Client: How does a nanobody grip a surface where helices, strands and loops mix greasy patches, exposed backbone and charges of both signs? My target is a bacterial DUF5615 domain-containing protein.

Target: MRVLFDQGTPAPLREHLPGCEVRTAFEMGWSRLKNGELLAMADHDFDVLVTTDQNLRYQQNLTGRKTALLILPTTSWPRLRSRVADIAAALGGMKAGDYLELP

Starting nanobody: QVQLQESGGGLVQAGGSLRLSCAASGRTFLVPSMGWFRQAPGKEREFVAAVDLRSGSTYYADSVKGRFTISRDNAKNTVFLQMNSLKPEDTAVYYCAGIQRLEGLDNDELYTYWGKGTQVTVSS

A model of the two together, with the target as the first chain:
């Protein structure tokens, strides 16, 4: 599973996602893209975009996109570290075009 | 890792009512929307109703509009299907299902989680 992290997603999370090939927006040269632009770029090469932008649903038309979208509740790695099993469960079940928010 | 369990099926005379329940357990955040499908013997599975658990928006097949009502109790992770004015053609196994999309809620191929089904039989 090819996973893209936006700039707000804590990089240490990638070490807790076995079976995922993670790239960050920085590694791709996309660090200046807004999340709508990032999602459009991701649709070509990624299965899932992981983001902390909780307003993305209202800002972007998600209809017809292949890349699935997982929205995290916080940018805090310490808080997300306790949720890595839930994040992995979400990623493992996502299909093309799926949308999930982690509460 | 979500389990869906239907209840409330049974035998009822035409014109009667039944209320189906579907309780979700496990990682219920994996099921942002839920739907009901039904399958009569020798027929393809068909969409009945769906609800977006976040917004409360509801969707119905034309064959059940005005007779069936889908509702939710998010505190109990439970969805209900109130079936009124039942007809013999409503006889089927009714399935609860969960979907991880914002659209296409009437397409059974997009649903990820499925209950085992509950029998509804409407006699004339």
């Amino acid at each position: 599973m090819r996973v893209l992290f936006d700039q707000g997603t804590p990089a240490p999370l990638r070490e807790h996602l076995p079976g995922c090939e993670v790239r960050t927006a920085f590694e791709m040269g996309w660090s200046r893209l807004k999340n709508g632009e990032l999602l459009a770029m991701a649709d070509h090469d990624f299965d899932v975009l992981v983001t902390t932008d909780q307003n993305l649903r209202y800002q972007q038309n998600l209809t017809g996109r292949k890349t699935a979208l997982l929205i995290l509740p916080t940018t805090s790695w310490p808080r997300l570290r306790s949720r890595v099993a839930d994040i992995a469960a979400a990623l493992g079940g996502m299909k093309a075009g799926d949308y999930l928010e982690l509460p | 890792q979500v389990q869906l369990q239907e209840s409330g099926g049974g035998l009822v005379q035409a014109g009667g009512s039944l209320r189906l329940s579907c309780a979700a357990s496990g990682r219920t955040f994996l099921v942002p929307s839920m739907g009901w499908f039904r399958q009569a013997p020798g027929k393809e599975r068909e969409f009945v109703a769906a609800v977006d658990l976040r917004s409360g928006s509801t969707y119905y097949a034309d064959s059940v509009k005005g007779r069936f009502t889908i509702s939710r109790d998010n505190a109990k992770n439970t969805v209900f299907l109130q079936m009124n004015s039942l007809k013999p053609e409503d006889t089927a196994v009714y399935y609860c299902a969960g979907i991880q999309r914002l659209e296409g809620l009437d397409n059974d191929e997009l649903y990820t989680y499925w209950g085992k089904g509950t029998q509804v039989t409407v006699s004339s």

Consultant: It needs to cover the nonpolar parts while finding partners for the polar ones. All structures and binding changes here are predictions, not measurements. Numbering runs sequentially along each chain, with no antibody scheme. Every swap is in the binder, and each variant is compared with the reference, the best design so far.

Client: What would you expect Phe29Arg + Arg101Thr + Leu102Trp + Glu103Gln to do to binding?

Consultant: Probably weaken it greatly. In the reference, CDR1's Phe29 rests against target Asp86, Leu102 and Pro103. In CDR3, Arg101 hydrogen-bonds to target Ala96's backbone, Leu102 lies against target Arg57 and Tyr99, and Glu103 meets target Thr63. The variant has no reliable placement, and no single swap can be blamed.

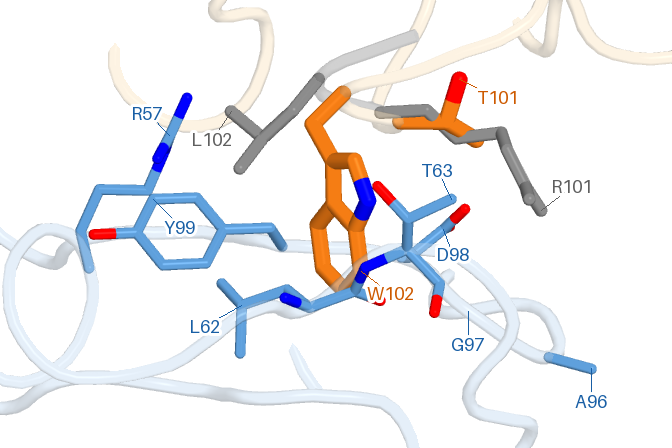
Leu102Trp and Arg101Thr overlaid on the reference pose near target Arg57, Ala96 and Tyr99, with old side chains gray, new ones orange and target residues blue. Throughout, dashed lines are the polar contacts of just the one model drawn; the discussion ignores those that don't recur across predictions.

Client: What does Arg101Glu do to affinity?

Consultant: It lowers predicted affinity sharply, leaving the pose uncertain. Arg101 lies along target Gly97 and Asp98 while bonding to Ala96. Glutamate cannot donate that hydrogen bond and would bring negative charge toward Asp98, which may explain the loss.

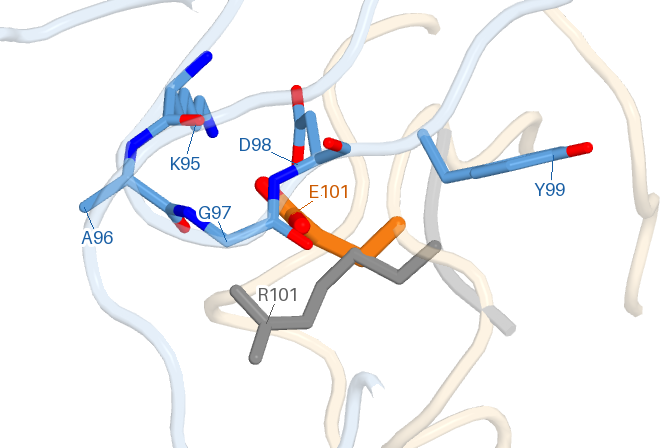
Arg101Glu overlaid on the reference pose beside target Ala96, Gly97 and Asp98.

Client: Is Phe29Asn + Leu30Ile + Arg101Lys + Leu110Phe bad news for binding?

Consultant: Yes, predicted binding suffers badly, and no dependable pose emerges. Binder Leu30 normally touches target Ala90, and CDR3's Leu110 grazes target Lys95. Lysine keeps the charge at 101, but the accompanying swaps obscure whether that is enough.

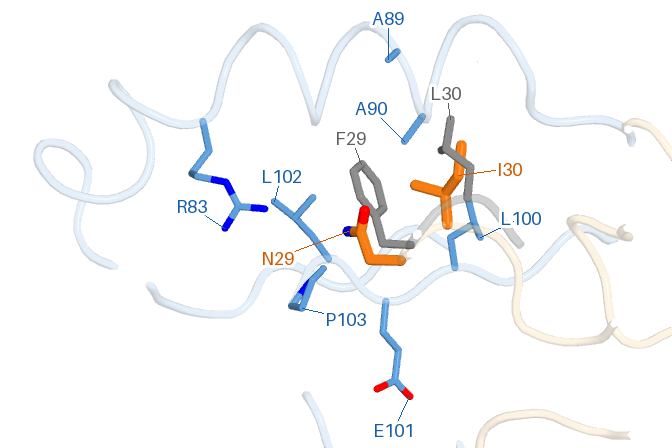
Phe29Asn and Leu30Ile overlaid on the reference pose near target Ala90, Leu102 and Pro103.

Client: Does Pro32Leu + Arg101Tyr bind more strongly than the reference?

Consultant: No, modelled binding is far weaker, with no clear docking position. Pro32 in CDR1 sits against target Leu100. Losing its rigid ring could matter, though losing Arg101 might suffice.

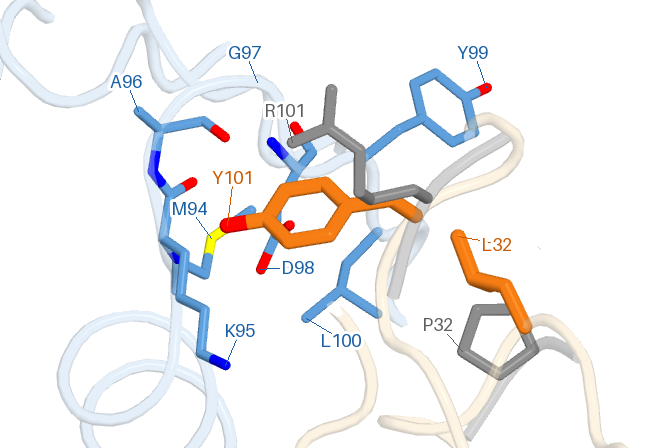
Arg101Tyr and Pro32Leu overlaid on the reference pose near target Asp98 and Leu100.

Client: What would you expect from Arg27Lys?

Consultant: Probably weaker binding. CDR1's Arg27 forms a salt bridge with Asp86 and leans on Ala89 in a target helix. Lysine is also positive, yet yields no trustworthy pose, suggesting that arginine's reach or broad hydrogen-bonding tip matters.

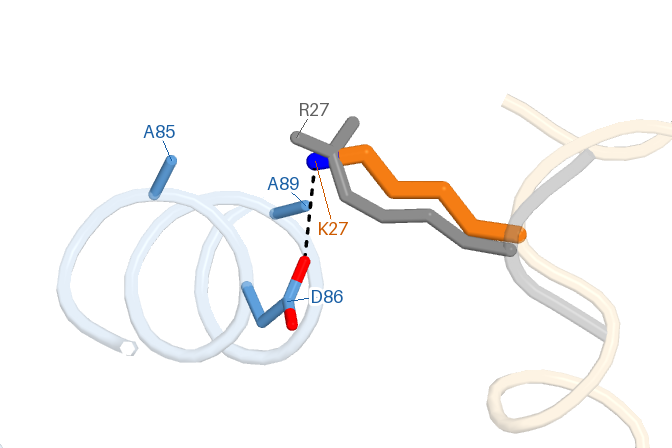
Arg27Lys beside target Ala85, Asp86 and Ala89.

Client: How does Phe29Val + Leu102Phe + Leu110Asn + Tyr111Lys affect affinity?

Consultant: Predicted affinity falls steeply, and the placement is unresolved. Valine offers less surface than binder Phe29, phenylalanine adds bulk at 102, and lysine replaces a tyrosine that brushes the positive target Lys95. Any could contribute.

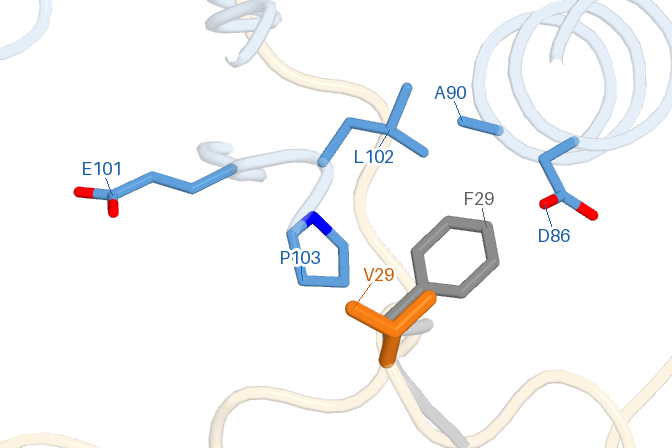
Phe29Val overlaid on the reference pose near target Asp86, Leu102 and Pro103.

Client: Is Phe29Trp + Glu109Ala bad for binding?

Consultant: No, the prediction is neutral. Tryptophan keeps the phenylalanine's contacts and adds target Ala90, so a larger aromatic seems to fit. In CDR3, position 109 loses its faint touch on target Lys95, Thr112 gains a hydrogen bond to that lysine, and Arg101 slips off target Asp98. The reference stays.

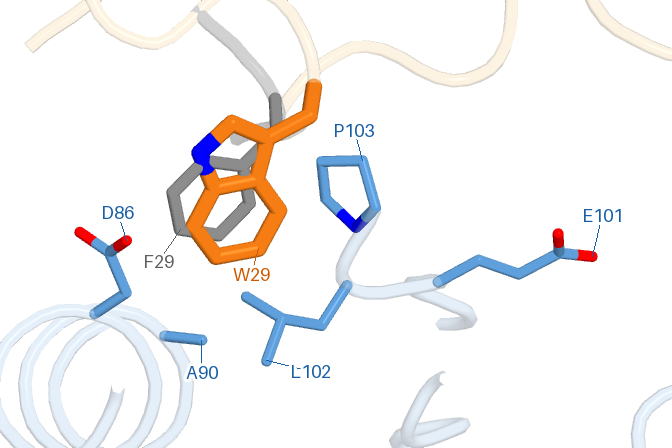
Phe29Trp among target Asp86, Ala90, Leu102 and Pro103.

Client: Does Arg27His + Tyr111Phe strengthen binding?

Consultant: No, it is predicted to weaken, without a settled pose. Histidine is shorter and mostly uncharged, a poor substitute in the salt bridge to target Asp86. Still, binder Tyr111 also loses its hydroxyl, so the cause is not isolated.

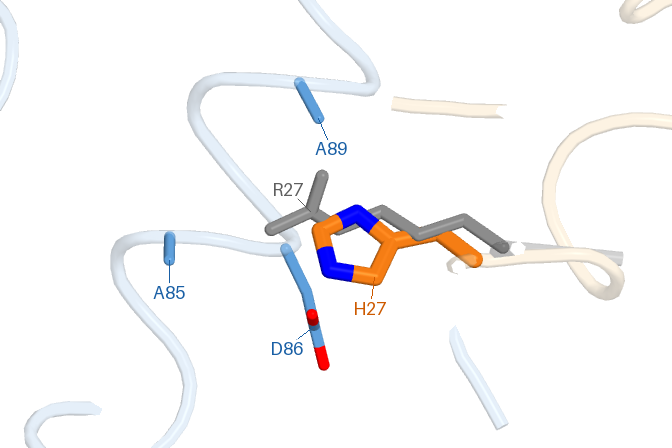
Arg27His near target Asp86 and Ala89.

Client: What would you expect Glu103Tyr to do, if anything?

Consultant: Probably nothing much. The side chain trades target Thr63 for Leu62. Binder Phe29 picks up target Ala90, and Arg101's contact with target Asp98 becomes a salt bridge, without net benefit. Position 103 looks tolerant, but the swap is not kept.

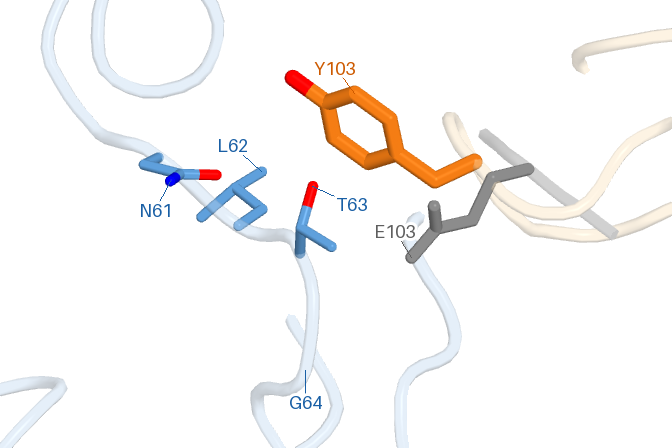
Glu103Tyr beside target Leu62 and Thr63.

Client: What does Ser55Glu do to affinity?

Consultant: It raises predicted affinity. Ser55 in CDR2 has no lasting contact, whereas glutamate forms a salt bridge with target Arg57. Binder Arg54 sits near that same arginine, so an acid plausibly eases the crowding of positive charge. Binder Leu102 also gains contact with target Leu62. This becomes the reference.

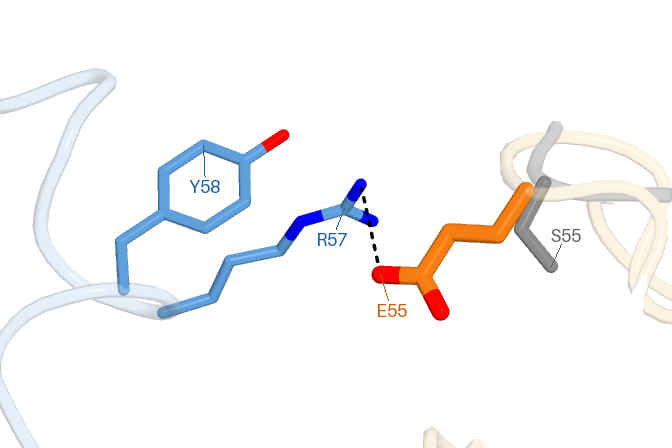
Ser55Glu beside target Arg57 and Tyr58.

Client: Is Gln100Lys bad news?

Consultant: Yes, predicted binding suffers. Like CDR3's Gln100, lysine lies against target Asp98 and Leu100 and pairs its backbone with target Tyr99. It adds a hydrogen bond to target Gly92's backbone, while binder Leu102 loses target Leu62. These contacts do not clearly explain the decline.

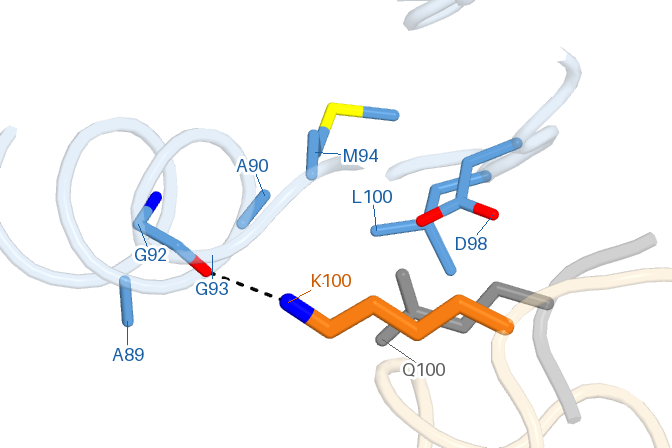
Gln100Lys near target Gly92, Asp98 and Leu100.

Client: Does Arg27Ser + Leu30Ala + Arg101Lys + Tyr113Phe outdo the reference?

Consultant: No, computed binding weakens greatly, with no credible pose. The swaps remove the arginines facing target Asp86 and Ala96 and trim the leucine on target Ala90, likely losses that cannot be separated. Binder Tyr113 has no stable contact to lose.

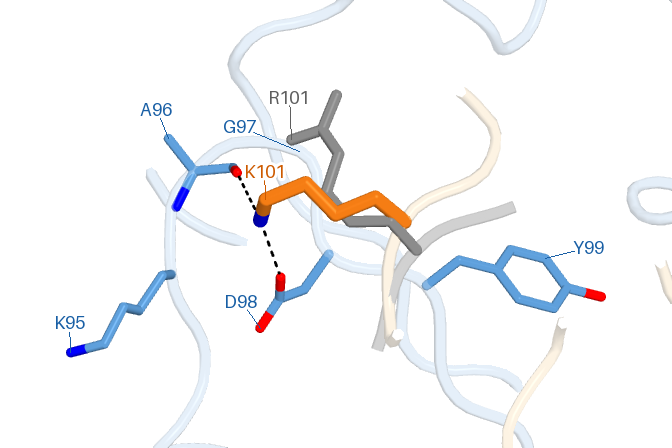
Arg101Lys beside target Ala96, Gly97 and Asp98.

Client: What would you expect from Arg54Tyr + Arg101Val + Leu110Tyr + Tyr111Leu?

Consultant: Probably much weaker binding, and the pose is indeterminate. Tyrosine cannot reproduce binder Arg54's salt bridge with target Glu101. But Arg101 and the residues skimming target Lys95 change too, so that bridge's worth remains unknown.

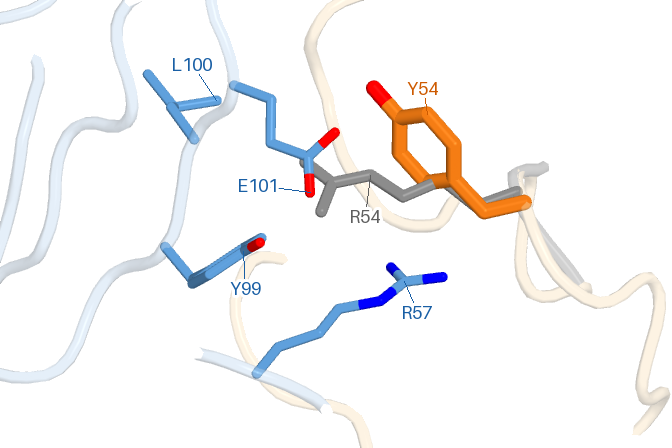
Arg54Tyr overlaid on the reference pose near target Arg57 and Glu101.

Client: What does Leu110Phe + Tyr111Thr do to affinity?

Consultant: It lowers it greatly in the prediction, leaving no firm placement. Both original residues only graze target Lys95, so direct contacts explain little. They may help hold CDR3 in shape.

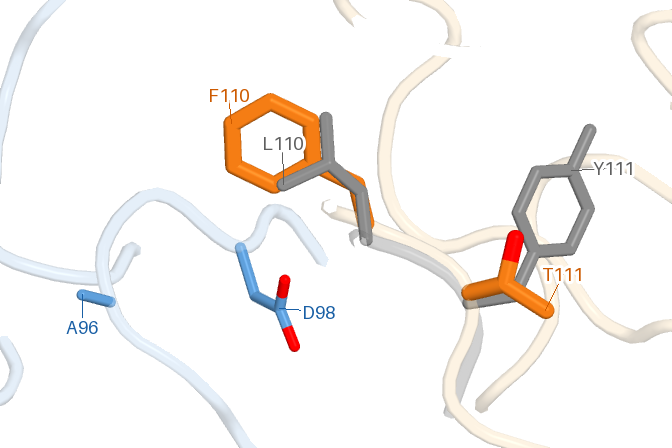
Leu110Phe and Tyr111Thr overlaid on the reference pose near target Ala96 and Asp98.

Client: Is Asp52Glu + Glu103Ser bad for binding?

Consultant: No, good news: predicted binding rises. CDR2's Asp52 has no regular partner, but the longer glutamate forms a salt bridge with target Arg57. Serine gives up Glu103's hydrogen bond to target Thr63, and binder Leu102 leaves target Leu62. Meanwhile, binder Gln100 gains hydrogen bonds to target Asp98 and Gly93's backbone, and Thr112 bonds to target Lys95. The bridge is an appealing explanation, though neither swap is isolated. Both carry forward.

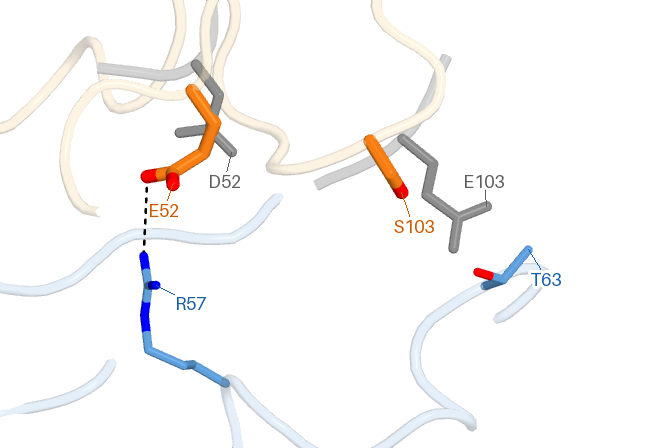
Glu103Ser and Asp52Glu with target Thr63 and Arg57.

Client: Does Gln100Lys + Leu102Ile + Asp106Glu + Thr112Asp bring stronger binding?

Consultant: Yes, stronger binding is predicted, and this becomes the reference. Asp112 turns the hydrogen bond with target Lys95 into a salt bridge, despite sitting near the like-charged target Asp98. Lys100 keeps the bond to target Gly93 but loses the side-chain bond to Asp98. Ile102 preserves leucine's contacts, Glu106 stays unengaged, and Glu55 now rests on target Tyr58. Gln100Lys alone was unfavorable earlier, so either its surroundings now suit it or other swaps outweigh its cost.

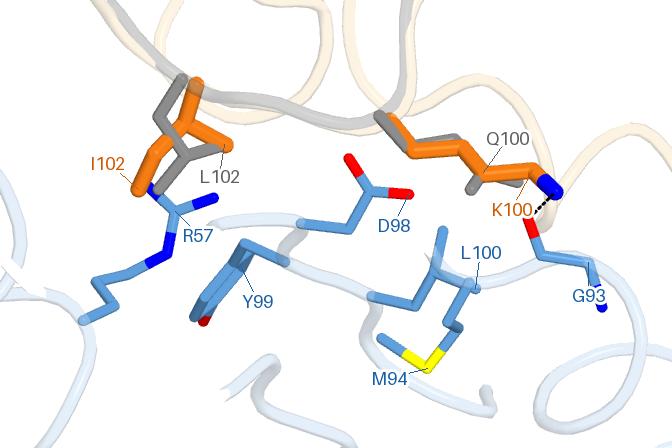
Gln100Lys and Leu102Ile near target Arg57, Gly93, Asp98 and Tyr99.

Client: What would you expect Glu52Trp to do?

Consultant: Probably weaken binding greatly. Tryptophan only brushes target Arg57, where glutamate made a salt bridge, and binder Glu55 loses its bridge too. The bulky neutral ring seems to disrupt the whole acidic arrangement.

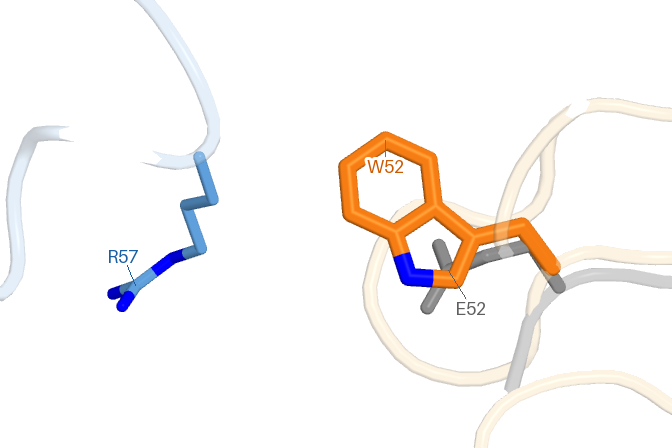
Glu52Trp beside target Arg57.

Client: What does Lys100Leu do to affinity?

Consultant: Predicted affinity drops sharply, and the pose becomes doubtful. Leucine might cover target Leu100, but it cannot hydrogen-bond to Gly93's backbone through its side chain. Both glutamine and lysine can, suggesting that this position needs a long, polar side chain.

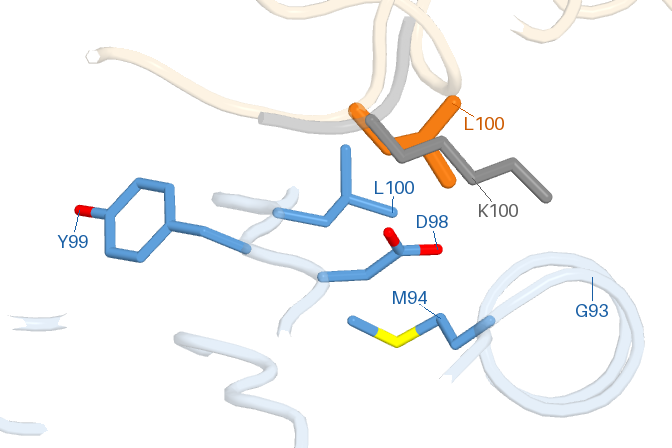
Lys100Leu near target Gly93, Asp98 and Leu100.

Client: Which design comes out best overall?

Consultant: The one carrying Asp52Glu + Ser55Glu + Gln100Lys + Leu102Ile + Glu103Ser + Asp106Glu + Thr112Asp. It is predicted to bind far better than the start, with a confidently modelled interface.

Final nanobody: QVQLQESGGGLVQAGGSLRLSCAASGRTFLVPSMGWFRQAPGKEREFVAAVELREGSTYYADSVKGRFTISRDNAKNTVFLQMNSLKPEDTAVYYCAGIKRISGLENDELYDYWGKGTQVTVSS

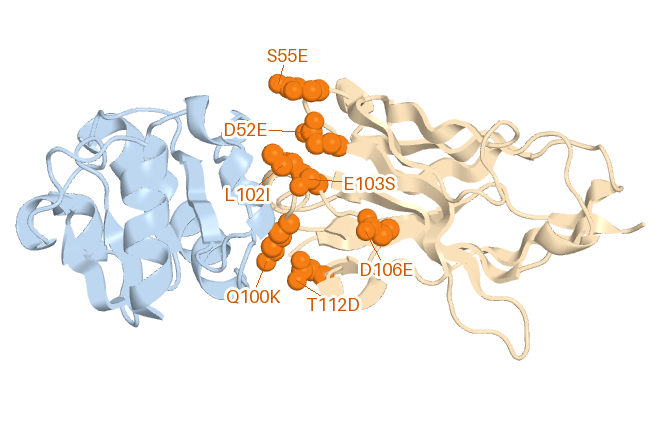
The whole final complex, with the target pale blue, the binder pale orange and side chains that differ from the start as orange spheres.

Client: So what does this target want from a binder?

Consultant: The predictions favor keeping binder Arg27 against target Asp86, and Arg101 against the Ala96 to Asp98 loop. They favor glutamates at binder 52 and 55 around target Arg57, and a long hydrogen-bond donor at 100, whose backbone pairs with target Tyr99. Binder Asp112 opposite target Lys95 looks useful, though it appears only with other swaps.

Around these, the favored designs keep an aromatic at binder 29, Leu30 and Pro32 on nonpolar target surface, Arg54 facing target Glu101, and leucine or isoleucine at 102. Position 103 is forgiving. The predictions argue against replacing Arg27 or Arg101, putting tryptophan at 52 or leucine at 100, and changing Leu110 and Tyr111 together, however slight their contacts appear.